User: The target is a galactose mutarotase-like enzyme from Rhodobacterales.

Target sequence: MPDMPRAARHRLPDMVGDLRQLASVQRIALRDGPDAGQPLIAFSTGGGLTFDVKENASLDIRSLHYRGIPVGWRHPAGDQHNRERALTGFLVTCGLENVRAPRDGMAQHGTLALSPVRLTGLGEDWDAAVPHLHVTGEITHPMPCGAVLRLRRRLSAPIGGASLMIEDEVTNVSALPAEMMILYHLNFGFPLAAPGCEVRLGADRLMGIDAAGDKPPPSTPDVPHCRETHGAAITLHRPPLGSWPGIGARLTTRGDTLPYIQTWRDARPARNILALEPVNCDLRPNGTSGPGTRLAPGATWHSSLTLSFD

Starting binder: SVSEFERIKERAREVFESRGGADEDEIAMAANLAYQADFDEEDIVEHAAEILEKVREQRERERRR

A model of the two together, with the target as the first chain:
Amino acid sequence: MPDMPRAARHRLPDMVGDLRQLASVQRIALRDGPDAGQPLIAFSTGGGLTFDVKENASLDIRSLHYRGIPVGWRHPAGDQHNRERALTGFLVTCGLENVRAPRDGMAQHGTLALSPVRLTGLGEDWDAAVPHLHVTGEITHPMPCGAVLRLRRRLSAPIGGASLMIEDEVTNVSALPAEMMILYHLNFGFPLAAPGCEVRLGADRLMGIDAAGDKPPPSTPDVPHCRETHGAAITLHRPPLGSWPGIGARLTTRGDTLPYIQTWRDARPARNILALEPVNCDLRPNGTSGPGTRLAPGATWHSSLTLSFD
Amino acid sequence: SVSEFERIKERAREVFESRGGADEDEIAMAANLAYQADFDEEDIVEHAAEILEKVREQRERERRR
């Protein structure tokens, strides 16, 4: 499918009963369980990538699968019942007032992840030069200082491909300056978070998961570790594990606006999270962040993240 | 909550001062770790050695950075 010539694509309607059997964007809602009523936007690329976007929570990503293999992590209490402390789902976008430890009356990781979204568009574009799926939306985010920021997000994925792109634009739409902090909390879980898994920044090994052996499981998560990327890509690789095939992920970011990558590991039973976290601000010794990005009135900050699987 | 975080931080200070002390950055990072772990104050006491070991290991990595 991804390698089909453009001329052959004109005959796709003769080959199917509905083009959306091949790739689609669909608005759905969960009907039961701890997340009953949660509105989602379900993406299926036709190239082995499927994911669902939280329509009413920052356009974050709830779950993601590559070739049927789950990639993300979910909190045992579900998304809607443990929102203050839990970073459930594959992508949780933190900010914009604070990321990391609480400070100055601001909660851990701020409040962006709790934000309702004004949906501005979604669909399948079969006729584009690169056919793709997409969703766009915006969030108005009041800051404690009195400034008002507007986040506009576009998620897109090539039809027939195994990648997605997130493009964010944060504009200070008020007359007061603001210090903006943003952290993209990408939570990888089992079976990616398993023995043999390795994370690299360019050629440099950042972390991995060793065989447990006779060690008891930890009782605490690890403290985070933060590095400048210097424009290098972040890669995750897990070799074959039993019947699970080997799987790789590649994350690239716009290094001038997201200069840091934070890694974090929680190896406790019922957690088993390996987090990759592009972020615009460094980690301080006391666990708080700073400095963030100063946005004068009318100023705009841009980001781009591409995540691909093989 | 912010107030819950401050209670956890104060408990960490008490526990680690009774165990030979920790500086203010170590106490703050320990509180952050405990808060991320969904720990109550009793959990901090129970897991104090593991918490402090991880916090001090991170401090050493930062010195090398």
């Amino acid at each position: 499918m991804p390698d089909m010539p453009r001329a052959a694509r004109h005959r796709l309607p003769d080959m199917v009963g509905d083009l959306r059997q091949l790739a689609s964007v669909q608005r759905i809602a969960l009907r039961d369980g701890p997340d009953a009523g949660q509105p989602l936007i379900a993406f299926s690329t036709g190239g082995g990538l499927t994911f669902d976007v939280k329509e009413n929570a920052s356009l974050d990503i709830r779950s993601l699968h590559y070739r049927g293999i789950p990639v993300g992590w979910r909190h045992p209490a579900g998304d809607q019942h443990n929102r203050e402390r839990a970073l459930t789902g594959f992508l949780v976008t933190c900010g914009l007032e604070n990321v990391r430890a609480p400070r100055d009356g601001m909660a851990q990781h701020g409040t962006l992840a709790l934000s309702p979204v004004r949906l501005t568009g979604l669909g399948e574009d079969w006729d584009a030069a690169v056919p793709h799926l997409h969703v766009t939306g915006e969030i108005t985010h009041p800051m404690p200082c009195g400034a008002v920021l507007r986040l506009r997000r576009r998620l897109s994925a090539p039809i027939g491909g195994a990648s997605l792109m997130i493009e964010d634009e944060v504009t200070n739409v008020s007359a007061l300056p603001a210090e903006m902090m943003i952290l993209y909390h990408l939570n990888f879980g089992f079976p990616l978070a398993a023995p043999g898994c390795e994370v690299r920044l360019g050629a440099d090994r950042l972390m991995g998961i060793d065989a447990a052996g006779d060690k008891p499981p930890p009782s605490t998560p690890d403290v985070p570790h933060c590095r400048e990327t210097h424009g290098a890509a972040i890669t995750l690789h897990r070799p074959p594990l039993g019947s699970w095939p080997g799987i790789g992920a590649r994350l690239t970011t716009r290094g001038d606006t997201l200069p840091y990558i934070q890694t974090w590991r929680d190896a406790r039973p019922a957690r088993n999270i390996l987090a990759l976290e592009p972020v615009n601000c460094d980690l301080r010794p006391n666990g708080t962040s700073g400095p963030g990005t100063r946005l004068a009135p009318g100023a705009t900050w841009h980001s781009s993240l591409t995540l691909s699987f093989d | 909550s912010v107030s819950e975080f401050e209670r956890i931080k104060e408990r960490a200070r008490e526990v680690f001062e009774s165990r030979g002390g920790a500086d203010e950055d170590e106490i703050a990072m320990a509180a952050n770790l405990a808060y991320q772990a969904d720990f109550d104050e009793e959990d901090i006491v129970e897991h104090a050695a593991e918490i402090l070991e991880k916090v001090r290991e991170q401090r050493e990595r930062e010195r090398r950075r």

All structures and mutation effects here are inferred from computer predictions, not measured.

The first round makes N32D, I51R and R61Q in the binder. N32 rests on target A101, I51 grazes target T220, and R61 lies against target H225. What happens?

Expert: The trio is predicted to be very harmful. The binder cannot be placed reliably, so there are no new contacts to read. Burying charges at positions 32 and 51 may be costly.

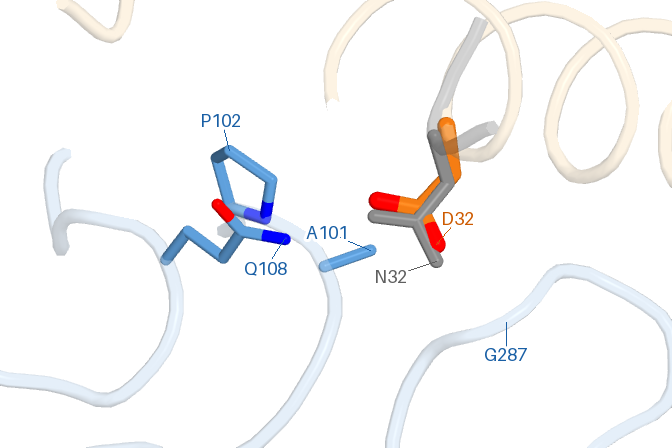
N32D near target A101 and G287, with the old side chain gray, the new one orange and target residues blue. In every panel, a dashed line is a polar contact in that particular model; the text follows the consensus of the predictions, so the two can differ.

User: Back on the starting design, what about E4Y, D25H and L33N? E4 has no steady partner, D25 meets target P285 and N286, and L33 touches target T220.

Expert: This variant underperforms badly in silico. N33 hydrogen-bonds to target T220 and P221, but H25 only skims target P285, and Y4 finds no partner. Binder M29 also loses target V223 and G287, suggesting that the new polar bonds cannot repay the lost packing.

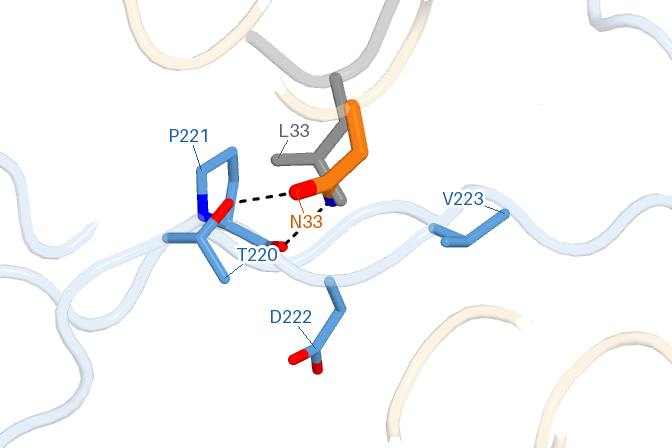
L33N beside target T220 and P221.

User: Next come A28P, L33R and E50R. A28 touches target N286, L33 meets target T220, and E50 hydrogen-bonds to target S219 and T220.

Expert: These are predicted to diminish binding sharply, and no dependable binding arrangement emerges. Proline may distort helix 2, and the arginines may fit poorly against the target loop, but their effects cannot be separated.

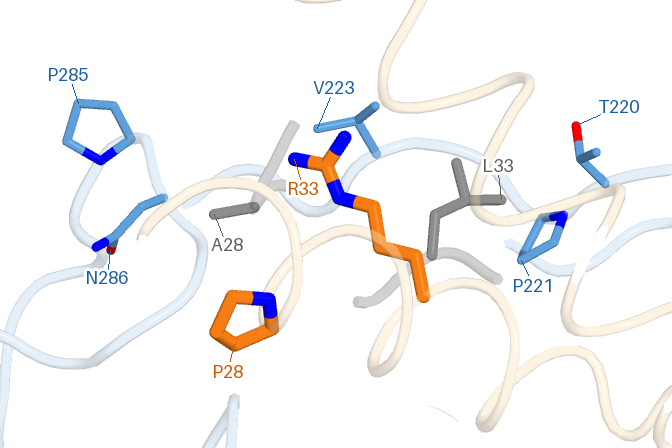
L33R and A28P with target T220, P221 and N286.

User: How about F5I and F39I? F5 leans on target P102, and F39, in a binder loop, on target T220.

Expert: The pair is computed to be unfavorable. I5 keeps target P102, but I39 only brushes target S219 and T220, and binder H47 loses its contact with that serine. Isoleucine may lack the ring's reach.

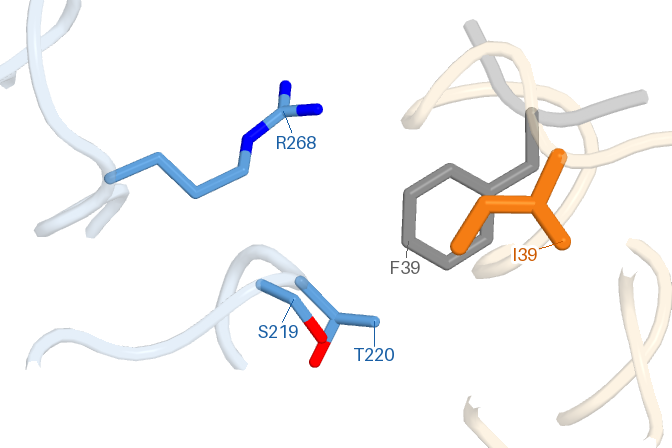
F39I near target S219 and T220.

User: E4D and E50D both keep their charge. E4 has no regular contact, while E50, in helix 3, bonds to the backbone of target S219 and T220 and to the threonine's side chain.

Expert: Together they are predicted to be strongly harmful. D50 bonds only to target S219, and D4 sits near the like-charged target E84. Aspartate is probably too short for the glutamate's network, and repulsion may add to the cost.

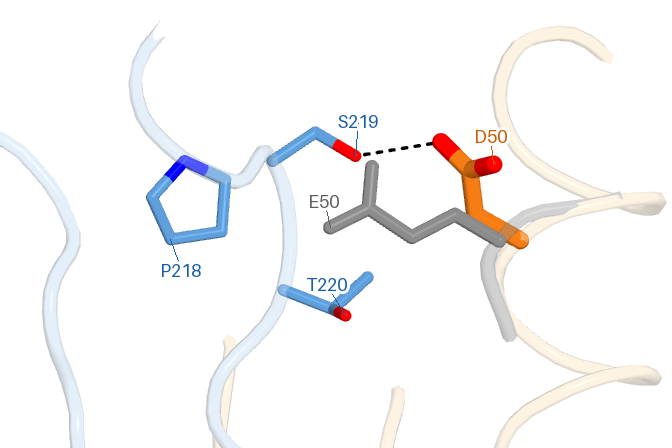
E50D alongside target P218, S219 and T220.

User: And D38E with Q58H? Loop residue D38 forms a salt bridge with target R85. Q58 touches target V223 and bonds to the backbone of target P224.

Expert: This pair is predicted to boost binding and becomes the running best. E38 bridges to target R271, hydrogen-bonds to target H75 and N82, and touches target A86. H58 stays against target V223. The longer acid seems to reach new partners, though either mutation could supply the gain.

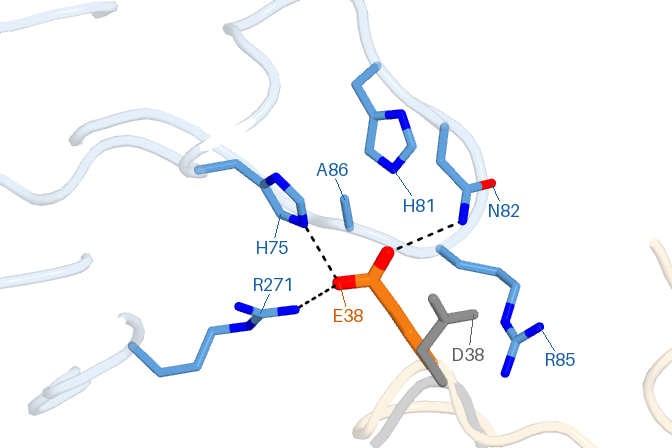
D38E among target H75, N82, R85 and R271.

User: On that design, what do K54I and R65Q do? K54 hydrogen-bonds to target T220 and pairs with target D222, while R65 pairs with target D282.

Expert: They are computed to be highly unfavorable. I54 rests on target V223, and Q65 just reaches target H225. Both salt bridges vanish, so the target's acidic side chains probably miss their positive partners.

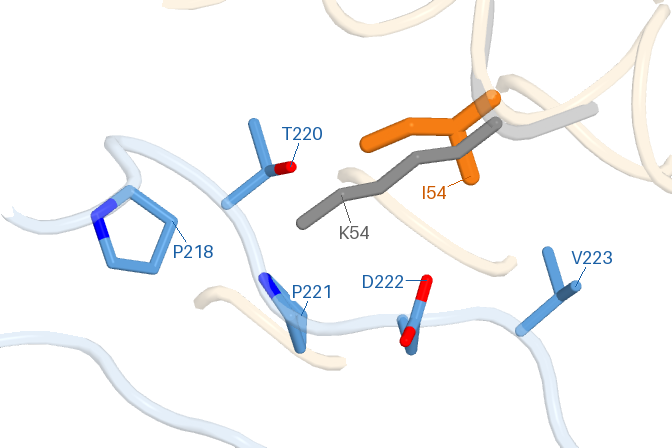
K54I near target T220, D222 and V223.

User: What of V2F and R61S? V2, in helix 1, contacts target G105 and A107. R61 lies against target H225 and hydrogen-bonds to it.

Expert: These are predicted to be harmless but bring no gain, so the running best stands. F2 spreads along target P102 through G105, while S61 hardly meets target H225. Either both positions are tolerant or the effects cancel.

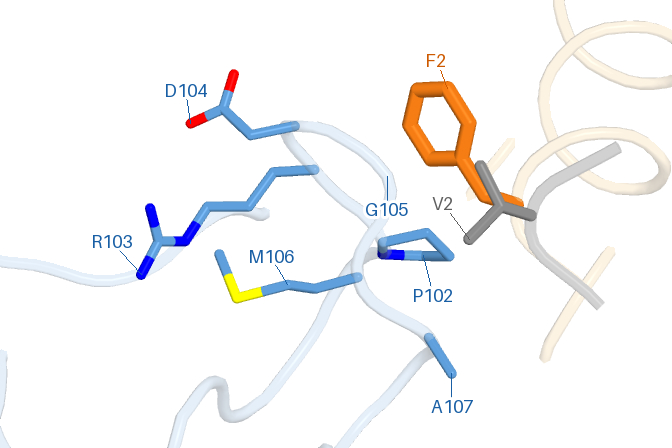
V2F beside target residues P102 through A107.

User: This round combines Q36D, E38L and A49P. Q36 touches target W264, E38 engages target H75, N82, A86 and R271, and A49 has no stable contact.

Expert: The computed effect is neutral, and the mutations are not kept. D36 hydrogen-bonds to target Q108, L38 lies against target R85, and P49 stays unengaged. The E38 network therefore looks dispensable, unless the new contacts compensate.

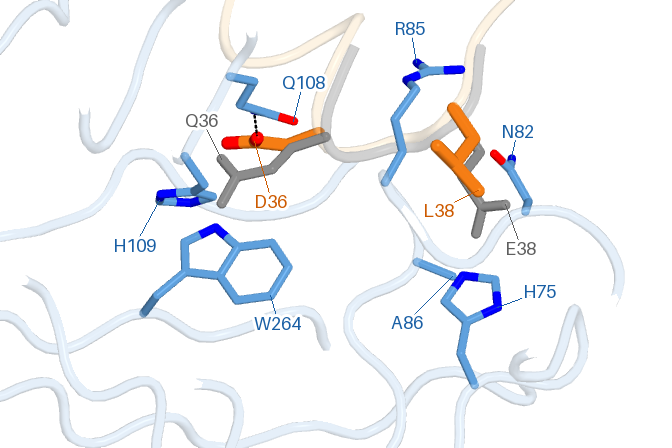
E38L and Q36D with target R85, Q108 and W264.

User: Now consider Y35E, E38D and K54M. Y35 nestles against target R85 and Q108, E38 has its network around target R271, and K54 holds target T220 and D222.

Expert: In silico, this underperforms the running best by a wide margin. E35 retains only target Q108, D38 bridges to target R83 and R85, and M54 touches target D222 without pairing charges. Losing the lysine is again a plausible cause, but the lost aromatic ring or the shorter acid could contribute.

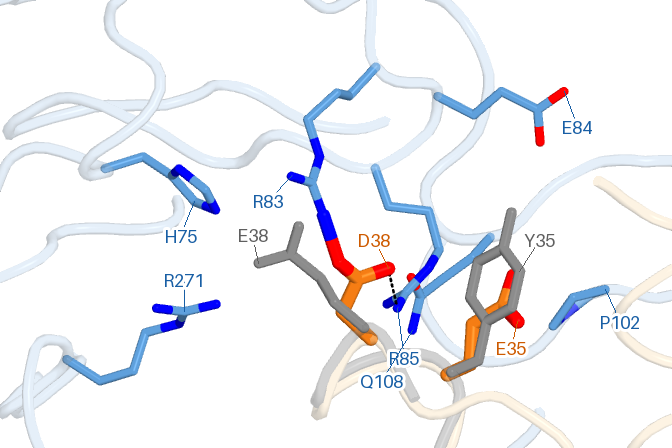
E38D and Y35E near target R83, R85 and Q108.

User: What about V2I and E38N? V2 sits by target G105 and A107, and E38 still reaches target H75, N82, A86 and R271.

Expert: Predicted binding is essentially unchanged, and neither is carried forward. I2 contacts target G105 and M106, and N38 hydrogen-bonds to target R85. Position 38 apparently does not require a charge.

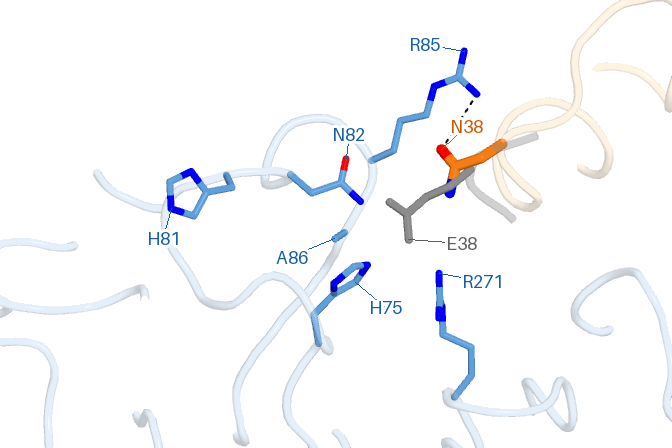
E38N among target H75, R85 and R271.

User: Take E50Y, V55W and H58L, all in helix 3. E50 fits against target P218 through T220 with its hydrogen bonds. H58 touches target V223, which V55 grazes.

Expert: The set is predicted to diminish binding greatly. Y50 touches target P218 and T220 but makes no hydrogen bonds, W55 reaches target P285, and L58 keeps target V223. Added bulk seemingly cannot replace the glutamate's polar grip.

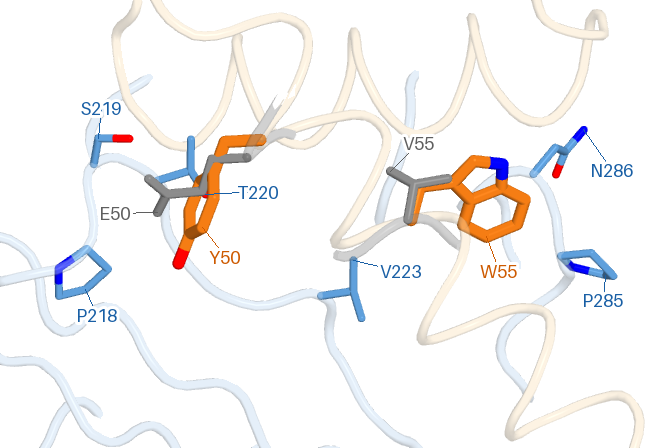
E50Y and V55W with target P218, T220 and P285.

User: In helix 2, how do N32L, L33V and Q36M fare? N32 meets target A101, L33 target T220 and P221, and Q36 target W264.

Expert: They are predicted to be helpful, giving a new running best. L32 adds target G287, V33 sits on target P221 and V223, and M36 keeps target W264. Binder M29 gains target L283, and binder I51 settles on target T220. A snugger nonpolar face is the likely reason, though no single mutation can be credited.

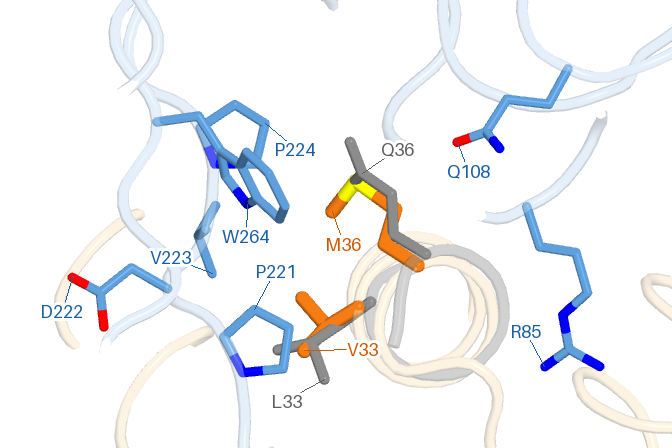
Q36M and L33V near target P221, V223 and W264.

User: From there, what about M29Q and M36N? M29 contacts target V223, L283 and G287, and M36 rests on target W264.

Expert: The pair is computed to make little difference and is not adopted. Q29 bonds to the backbone of target P285 and touches target N286, while N36 bonds to target Q108. Hydrogen bonds may offset the lost packing here.

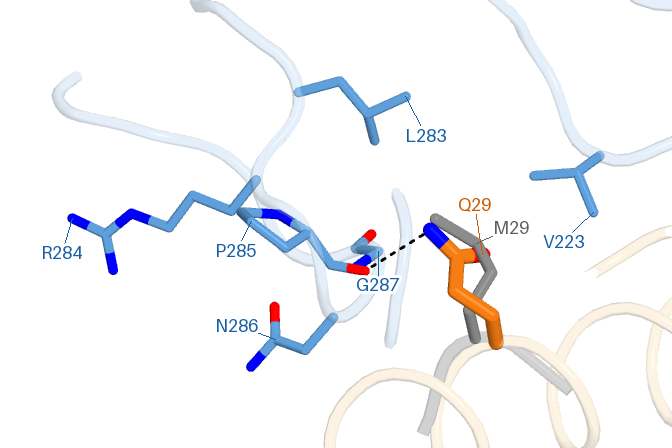
M29Q beside target V223, P285 and N286.

User: Which design comes out best overall?

Expert: It is the starting binder with N32L, L33V, Q36M, D38E and Q58H, and its interface is predicted with confidence.

Final binder: SVSEFERIKERAREVFESRGGADEDEIAMAALVAYMAEFDEEDIVEHAAEILEKVREHRERERRR

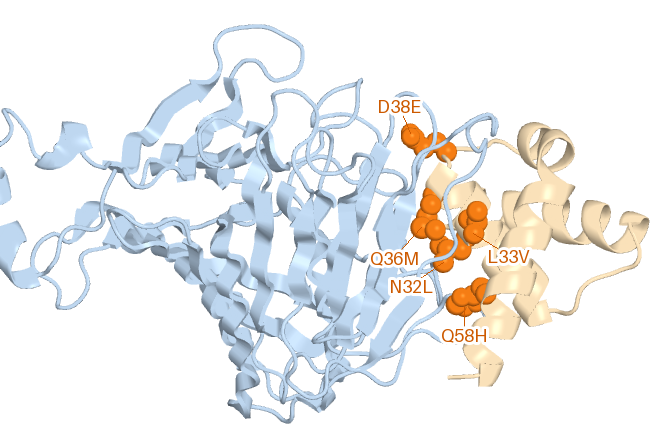
The whole final complex, with the target pale blue, the binder pale orange and side chains that differ from the start as orange spheres.

User: So what does this target want from a binder?

Expert: The mutations come in groups, so lessons about single positions are inferences. Above all, the predictions favor a polar grip on the target loop from S219 to D222: glutamate at binder position 50 for backbone hydrogen bonds, and lysine at 54 for the salt bridge. Every round that replaces either is computed to be very unfavorable.

They also favor nonpolar side chains at binder positions 32 and 33, facing target A101, G287, P221 and V223, and probably aromatic rings at binder positions 35 and 39. Binder E38 and H58 are favored as a pair, although 38 also accepts leucine or asparagine. Binder positions 2, 29, 36 and 61 show some latitude too.

The predictions argue against shortening or replacing binder E50, removing the charge of binder K54, and putting charged or polar residues at 33. Charges at 32 or 51 and a proline at 28 are also suspect.